Student: The target is CheW, a chemotaxis protein from Gemmatimonas, or possibly one domain of it. Its sequence is: MSTFKSTALFAVRRRAVSTVERATFVCFSIGAHRLAGPVELIDRVLRPSTDTPGVSFEGRELPYADLASPLGLALGGGAVGLRRVLVAHVNDTWWALPVDAVHDVVSVDASEVLPLPAGHPDAHRVGAIATFTRGGSTVLVLDLVRLLR

The binder is an antibody Fv, starting as: VH: DVQLQESGPSLVKPSQTLSLTCSVTGDTVDIFLWSWIRKFPGNRLEYMGFVTNQGSTDYNPSLKSRISITRDTSKNQYYLDLNSVTTEDTATYYCANKRFDYWGQGTLVTVSA VL: DIVLTQSPATLSVTPGNSVSLSCRASQSISSNLHWYQQKSHESPRLLIKYAKERASGIPSRFSGSGSGTDFTLSINSVETEDFGMYFCQQSYNLPLTFGGGTKLEIK

Folding the sequences together gives this model.
Amino acid sequence: MSTFKSTALFAVRRRAVSTVERATFVCFSIGAHRLAGPVELIDRVLRPSTDTPGVSFEGRELPYADLASPLGLALGGGAVGLRRVLVAHVNDTWWALPVDAVHDVVSVDASEVLPLPAGHPDAHRVGAIATFTRGGSTVLVLDLVRLLR
Amino acid sequence: DVQLQESGPSLVKPSQTLSLTCSVTGDTVDIFLWSWIRKFPGNRLEYMGFVTNQGSTDYNPSLKSRISITRDTSKNQYYLDLNSVTTEDTATYYCANKRFDYWGQGTLVTVSA
Amino acid sequence: DIVLTQSPATLSVTPGNSVSLSCRASQSISSNLHWYQQKSHESPRLLIKYAKERASGIPSRFSGSGSGTDFTLSINSVETEDFGMYFCQQSYNLPLTFGGGTKLEIK
């Protein structure tokens, strides 16, 4: 049985089982959606290459991986200067994940992290596992381990 | 192509605030957070916390009431303040990037009356 | 906090021989385990990332293995410049934590 799980998923599960008070996320956008991934899984934030469908990272060439389609989203093409590539290490693999913007890193108390709203969005099918609010906006916490197999 | 260097006092009295600066040179566009780590006598390493380029922080719970990490992006400088120090805070202090693949040279801070 | 237990605390070896250093985590950390070397009066140097990936510029005599809770750093044919402290570090959960270290010394 594989033990490769998202750090965000483990942090949420640990808060449900342990005395861990906080989890820390990188917040980013795809289209109009505010999303989050665990800071422990996201190694770097790079500018996208204009010349290739990927990035060079530590002597390796990482092709862009499509995070948006499994979420039922599309990259919006927003302001070119805001676009970024998340470099993540998930399931023993390096991933280059283009996103429309990277906003900040936030630490979130356990009490602020809520289960997904029942029944309305397809968030469970698209790999979100929790939500929290920042600046009046709902942020979806992604299960990167599930999404990046 | 990224260099980090710690600076600050080498001697601090108990109950005072230990204040250190990390100066960074080189291309940092792809590095989004900066960490402080310390090494105690006896070779034990402790992660202290980080600050992002946007000013958000995370602190080791063991230090959270005493630690403050801040930044001045116009100077490419990142600051550590550790309040109410005791002799147990004597250590070599390092700044590093998120992955700990760039480290400063370290600065020994002794807390002594 | 995730506790990393390194063993042995000290390992004496004759140059040319091979050694293995152990790091055990108090819970599964997947492959989120990294190895550092620190020689006297130097900063730590990243050797192995994500349990098995050599960092840039690290000689091939260094290798890492393991996942979950049990991790090993192997040094084939130890050279005189390899003596010093070795630390493991986990990046699975905050706060990040380090092992207590293994001192590799000449026999």

Where does it sit?

Tutor: On a largely strand-built surface of CheW that includes V39 to R47, H89 to W94 and H103 to S107. HC and LC mark the antibody's heavy and light chains, and residues without a prefix are CheW's. Numbering runs sequentially along each chain, not by an antibody scheme. All structures and binding effects here are computed from a model of the interface, not measured.

Student: Suppose HC F32→M/HC N97→K/LC E53→Y were present. Would the antibody be predicted to bind more poorly?

Tutor: Yes, far more poorly, so the starting design remains the parent sequence, the best so far. HC F32, in CDR-H1, lies against V26, R44, V45 and V105, while HC N97, in CDR-H3, only grazes R44. LC E53, in CDR-L2, forms a salt bridge with R60 and hydrogen bonds with H89 and W94. The mutant has no reliable pose, and no single mutation can be blamed.

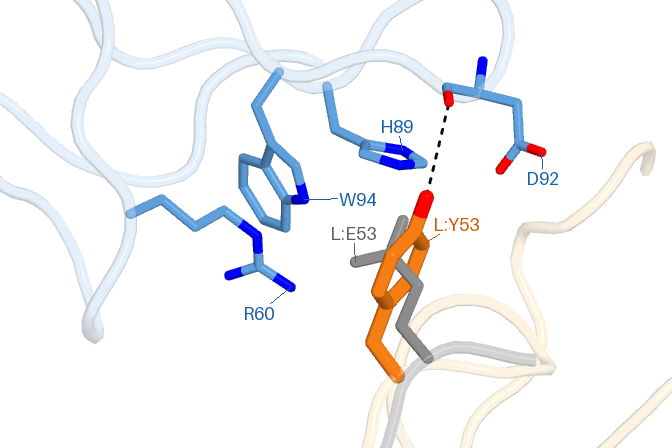
LC E53→Y near R60, H89 and W94, with the old side chain gray, the new one orange and CheW's residues blue. Only one of the repeated predictions is pictured each time, with dashes for its possible hydrogen bonds; only those that persist from model to model count as bonds in the text.

Student: What's the predicted effect of HC T52→I on binding?

Tutor: Negative, and strongly so. The threonine, in CDR-H2, rests against V105. Isoleucine might seem a good partner for valine, but the model cannot place this mutant with confidence. Perhaps the extra bulk doesn't fit, or the hydroxyl is missed.

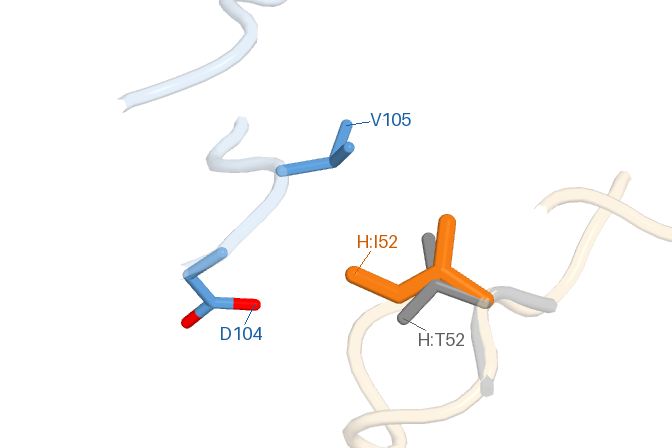
HC T52→I beside D104 and V105.

Student: Is the computed effect of LC Y50→T on affinity positive, negative, or null?

Tutor: Negative, by a wide margin. This CDR-L2 tyrosine packs against the rings of H89 and W94, and with threonine no dependable pose emerges. Threonine still has a hydroxyl, but probably lacks the reach and flat face to cover those rings.

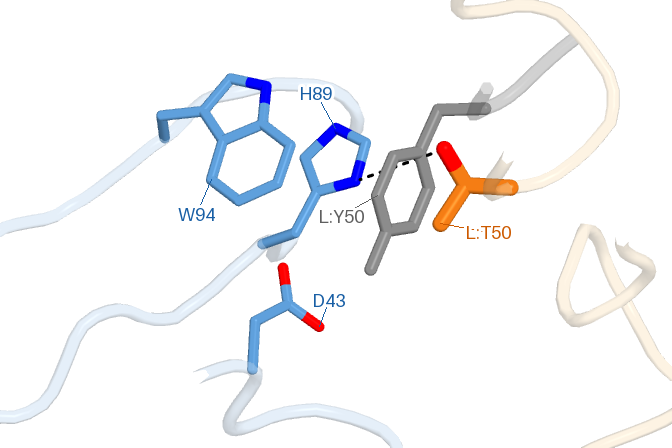
LC Y50→T with D43, H89 and W94.

Student: Would you keep the LC E53→W mutant or drop it?

Tutor: Drop it; predicted binding suffers. Tryptophan still hydrogen-bonds to H89 and packs against W94, but gives up the R60 salt bridge and the hydrogen bond to W94. Elsewhere, LC K49 gains a salt bridge with D43 and LC L94 leaves E40. A neutral ring seems a poor exchange for a carboxylate facing arginine.

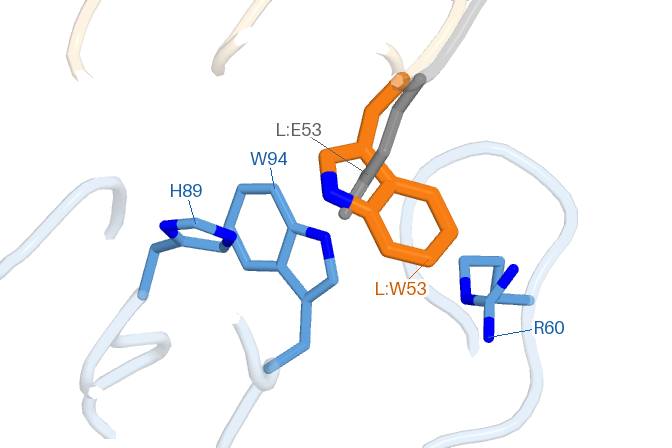
LC E53→W with R60, H89 and W94.

Student: Suppose LC S31→R were present. Would we expect a poorer binder?

Tutor: Yes, a much poorer one. The serine, in CDR-L1, hydrogen-bonds to D92. Arginine could in principle pair with that aspartate, yet the mutant's placement becomes uncertain. A long side chain may not fit where a short one already reaches its partner.

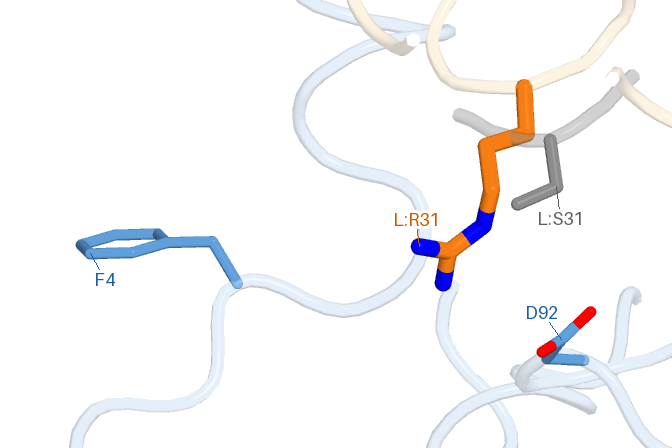
LC S31→R with F4 and D92.

Student: What does LC Y50→G do to modelled binding?

Tutor: Harm, and a great deal of it. Glycine removes the whole side chain that lies against H89 and W94, and again no trustworthy pose results. It may also loosen the loop.

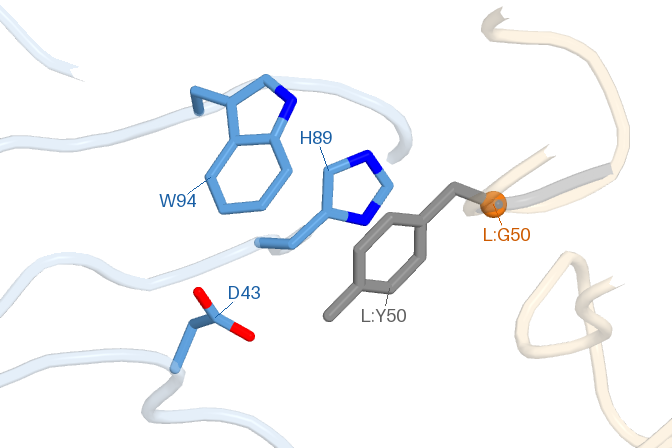
LC Y50→G laid onto the parent's pose, with D43, H89 and W94.

Student: Is the predicted effect of HC F100→L positive, negative, or null?

Tutor: Positive, and this mutant becomes the parent sequence. Neither residue at this CDR-H3 position touches CheW consistently. The hydrogen bond to S107 passes from the HC T57 backbone to HC D58, while LC E53 loses its hydrogen bond to H89 and LC L94 leaves E40. These shifts don't explain the gain; leucine may help indirectly, by changing how the loop settles.

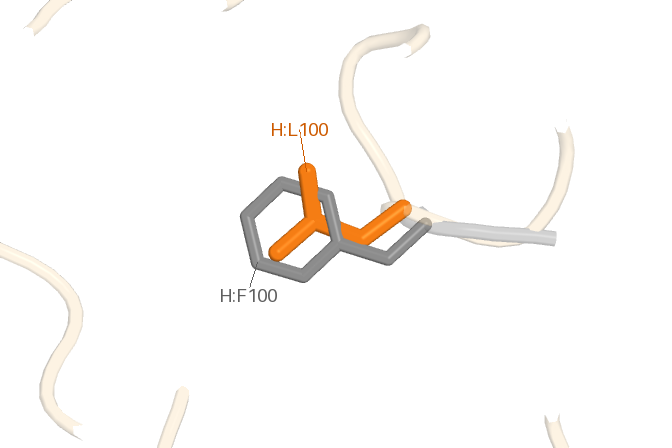
HC F100→L, with no CheW residue close enough to be drawn.

Student: Would you keep or drop HC F32→L?

Tutor: Either way; predicted binding hardly shifts, so the parent keeps phenylalanine. Leucine still covers V26, V45 and V105, and trades R44 for I42. CDR-H2 readjusts, with HC T52 and HC S56 losing hydrogen bonds to D104, and HC T52 and HC Q54 gaining them to the V105 backbone. This valine-rich patch apparently needs hydrophobic bulk, though not necessarily a ring.

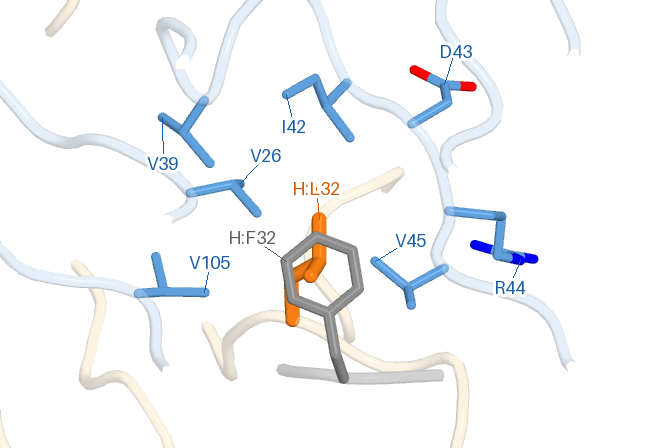
HC F32→L among V26, I42, R44, V45 and V105.

Student: Suppose HC Q54→E were present. Would predicted binding be poorer?

Tutor: Yes, poorer. Both side chains lie against D104, but glutamate brings a negative charge next to that aspartate, and HC T52 and HC S56 lose their hydrogen bonds to it. Repulsion is the likely cause, since the shape barely changes.

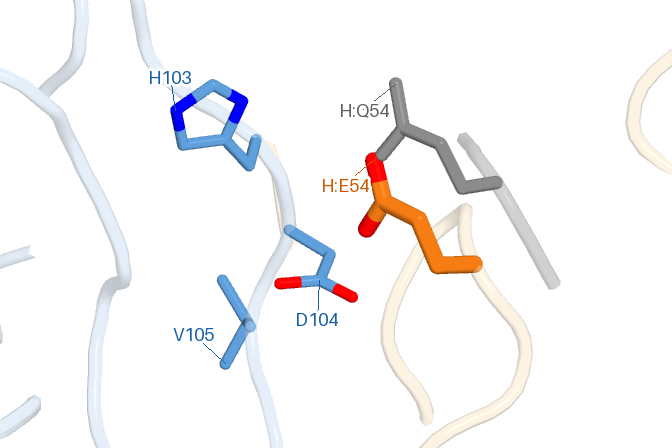
HC Q54→E beside H103, D104 and V105.

Student: What's the expected effect of LC Y50→A?

Tutor: Negative, severely. The tyrosine's packing against H89 and W94 gives way to a complex the model cannot settle on. Alanine is less flexible than glycine and, unlike threonine, nonpolar, so the likeliest shared problem is the missing large ring.

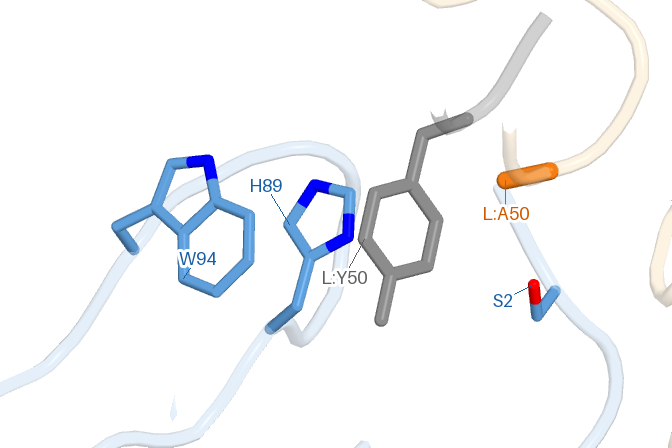
LC Y50→A with S2, H89 and W94.

Student: Is the computed effect of HC Q54→A/HC S56→G/LC Y92→F positive, negative, or null?

Tutor: Negative. HC Q54 packs against D104, and HC S56 hydrogen-bonds to D104 and the V105 backbone; their smaller replacements only brush that strand. LC position 92, in CDR-L3, grazes E40 with either ring. The hydrogen bonds from HC T52 to D104 and from LC E53 to W94 also disappear. A weaker hold on the strand is a plausible cause, but the mutations aren't separated.

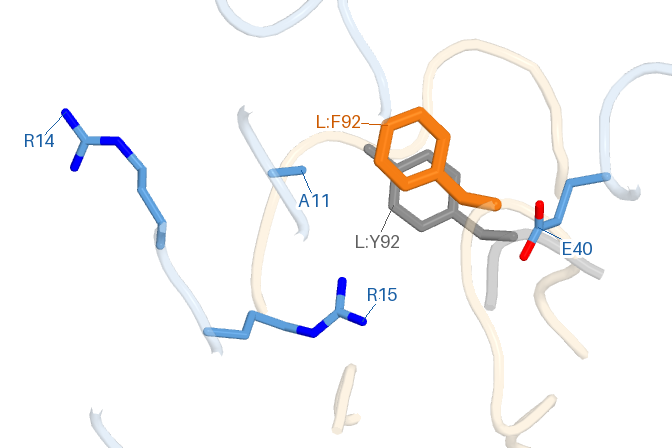
LC Y92→F with A11, R14, R15 and E40.

Student: And LC N93→Q, keep or drop?

Tutor: Either way; modelled binding is about the same, and the parent stays unchanged. Both amides in CDR-L3 make only glancing contact with E40, so the extra length seems to find nothing useful.

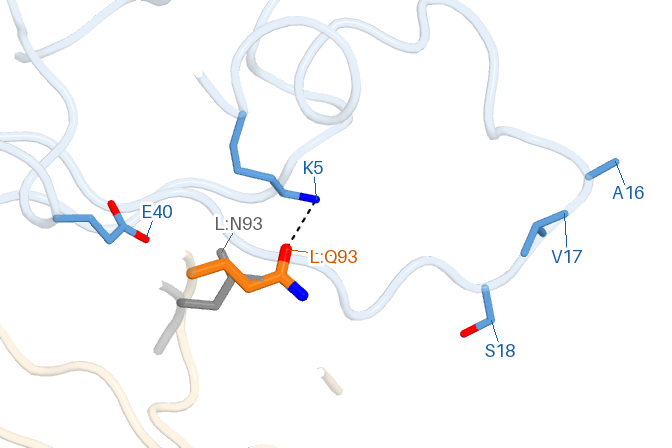
LC N93→Q with V17, S18 and E40.

Student: Suppose HC T52→S were present. Would this be a poorer binder in the model?

Tutor: No, a better one, and it becomes the parent sequence. In the parent carrying HC L100, threonine hydrogen-bonds to D104 and packs against V105. Serine keeps the hydrogen bond and sheds the packing. Together with the isoleucine mutant, this suggests the position suits a small hydroxyl more than hydrophobic bulk.

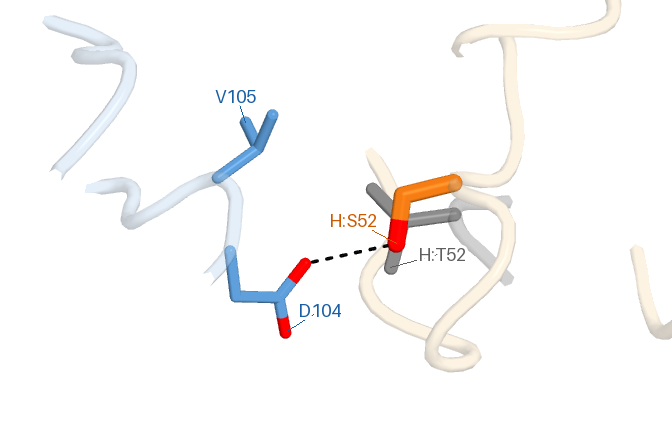
HC T52→S beside D104 and V105.

Student: What's the predicted effect of HC V29→E/HC D58→Y/LC N32→Y?

Tutor: Positive, so all three are carried forward. In CDR-L1, LC N32 has no lasting contact, whereas tyrosine packs against L41 and hydrogen-bonds to the H89 backbone. HC V29 packs against R47, while glutamate only skims V45 and R47. HC D58 grazes T24 and S107, and its replacement just T24. LC Y32 is the most tempting explanation, since its ring and hydroxyl both find partners, but no mutant isolates it.

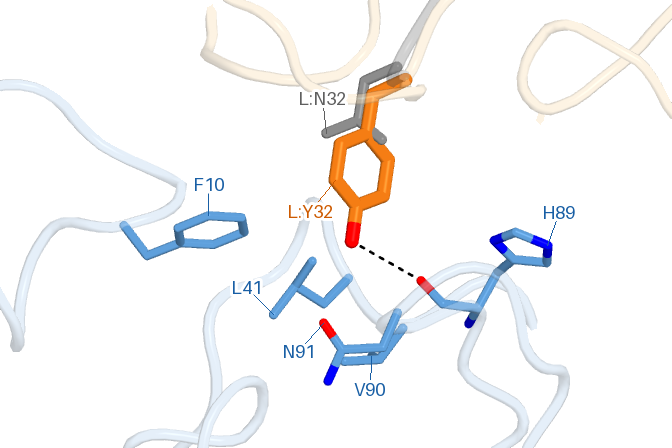
LC N32→Y with L41, H89, V90 and N91.

Student: Which design comes out best overall?

Tutor: That one, which carries HC V29→E/HC T52→S/HC D58→Y/HC F100→L/LC N32→Y. Its interface is confidently modelled, and it is predicted to bind far better than the start: VH: DVQLQESGPSLVKPSQTLSLTCSVTGDTEDIFLWSWIRKFPGNRLEYMGFVSNQGSTYYNPSLKSRISITRDTSKNQYYLDLNSVTTEDTATYYCANKRLDYWGQGTLVTVSA VL: DIVLTQSPATLSVTPGNSVSLSCRASQSISSYLHWYQQKSHESPRLLIKYAKERASGIPSRFSGSGSGTDFTLSINSVETEDFGMYFCQQSYNLPLTFGGGTKLEIK

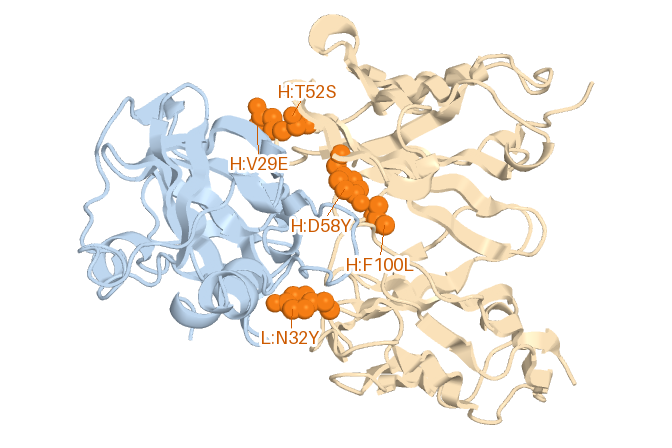
The final complex, with CheW pale blue, the antibody pale orange and side chains that differ from the start as orange spheres.

Student: So what does CheW want from a binder?

Tutor: The predictions favor hydrophobic cover in two places: phenylalanine or leucine at HC 32 over V26, V45 and V105, and tyrosine at LC 50 against H89 and W94, where it also hydrogen-bonds to D43 in the final design. Around these, they favor neutral polar groups facing D104, with serine at HC 52 and HC 56 and glutamine at HC 54, plus serine at LC 31 for D92 and glutamate at LC 53 for R60.

Leucine at HC 100 is favored without touching CheW, and tyrosine at LC 32 as part of a group. The modelled interface also uses HC K98 at the V39 and I42 backbone, HC D101 at R44 and LC K49 at E58, though no mutant probes these.

The predictions argue against small residues at LC 50, isoleucine at HC 52, arginine at LC 31, a negative charge beside D104, and trading the acid opposite R60 for a ring.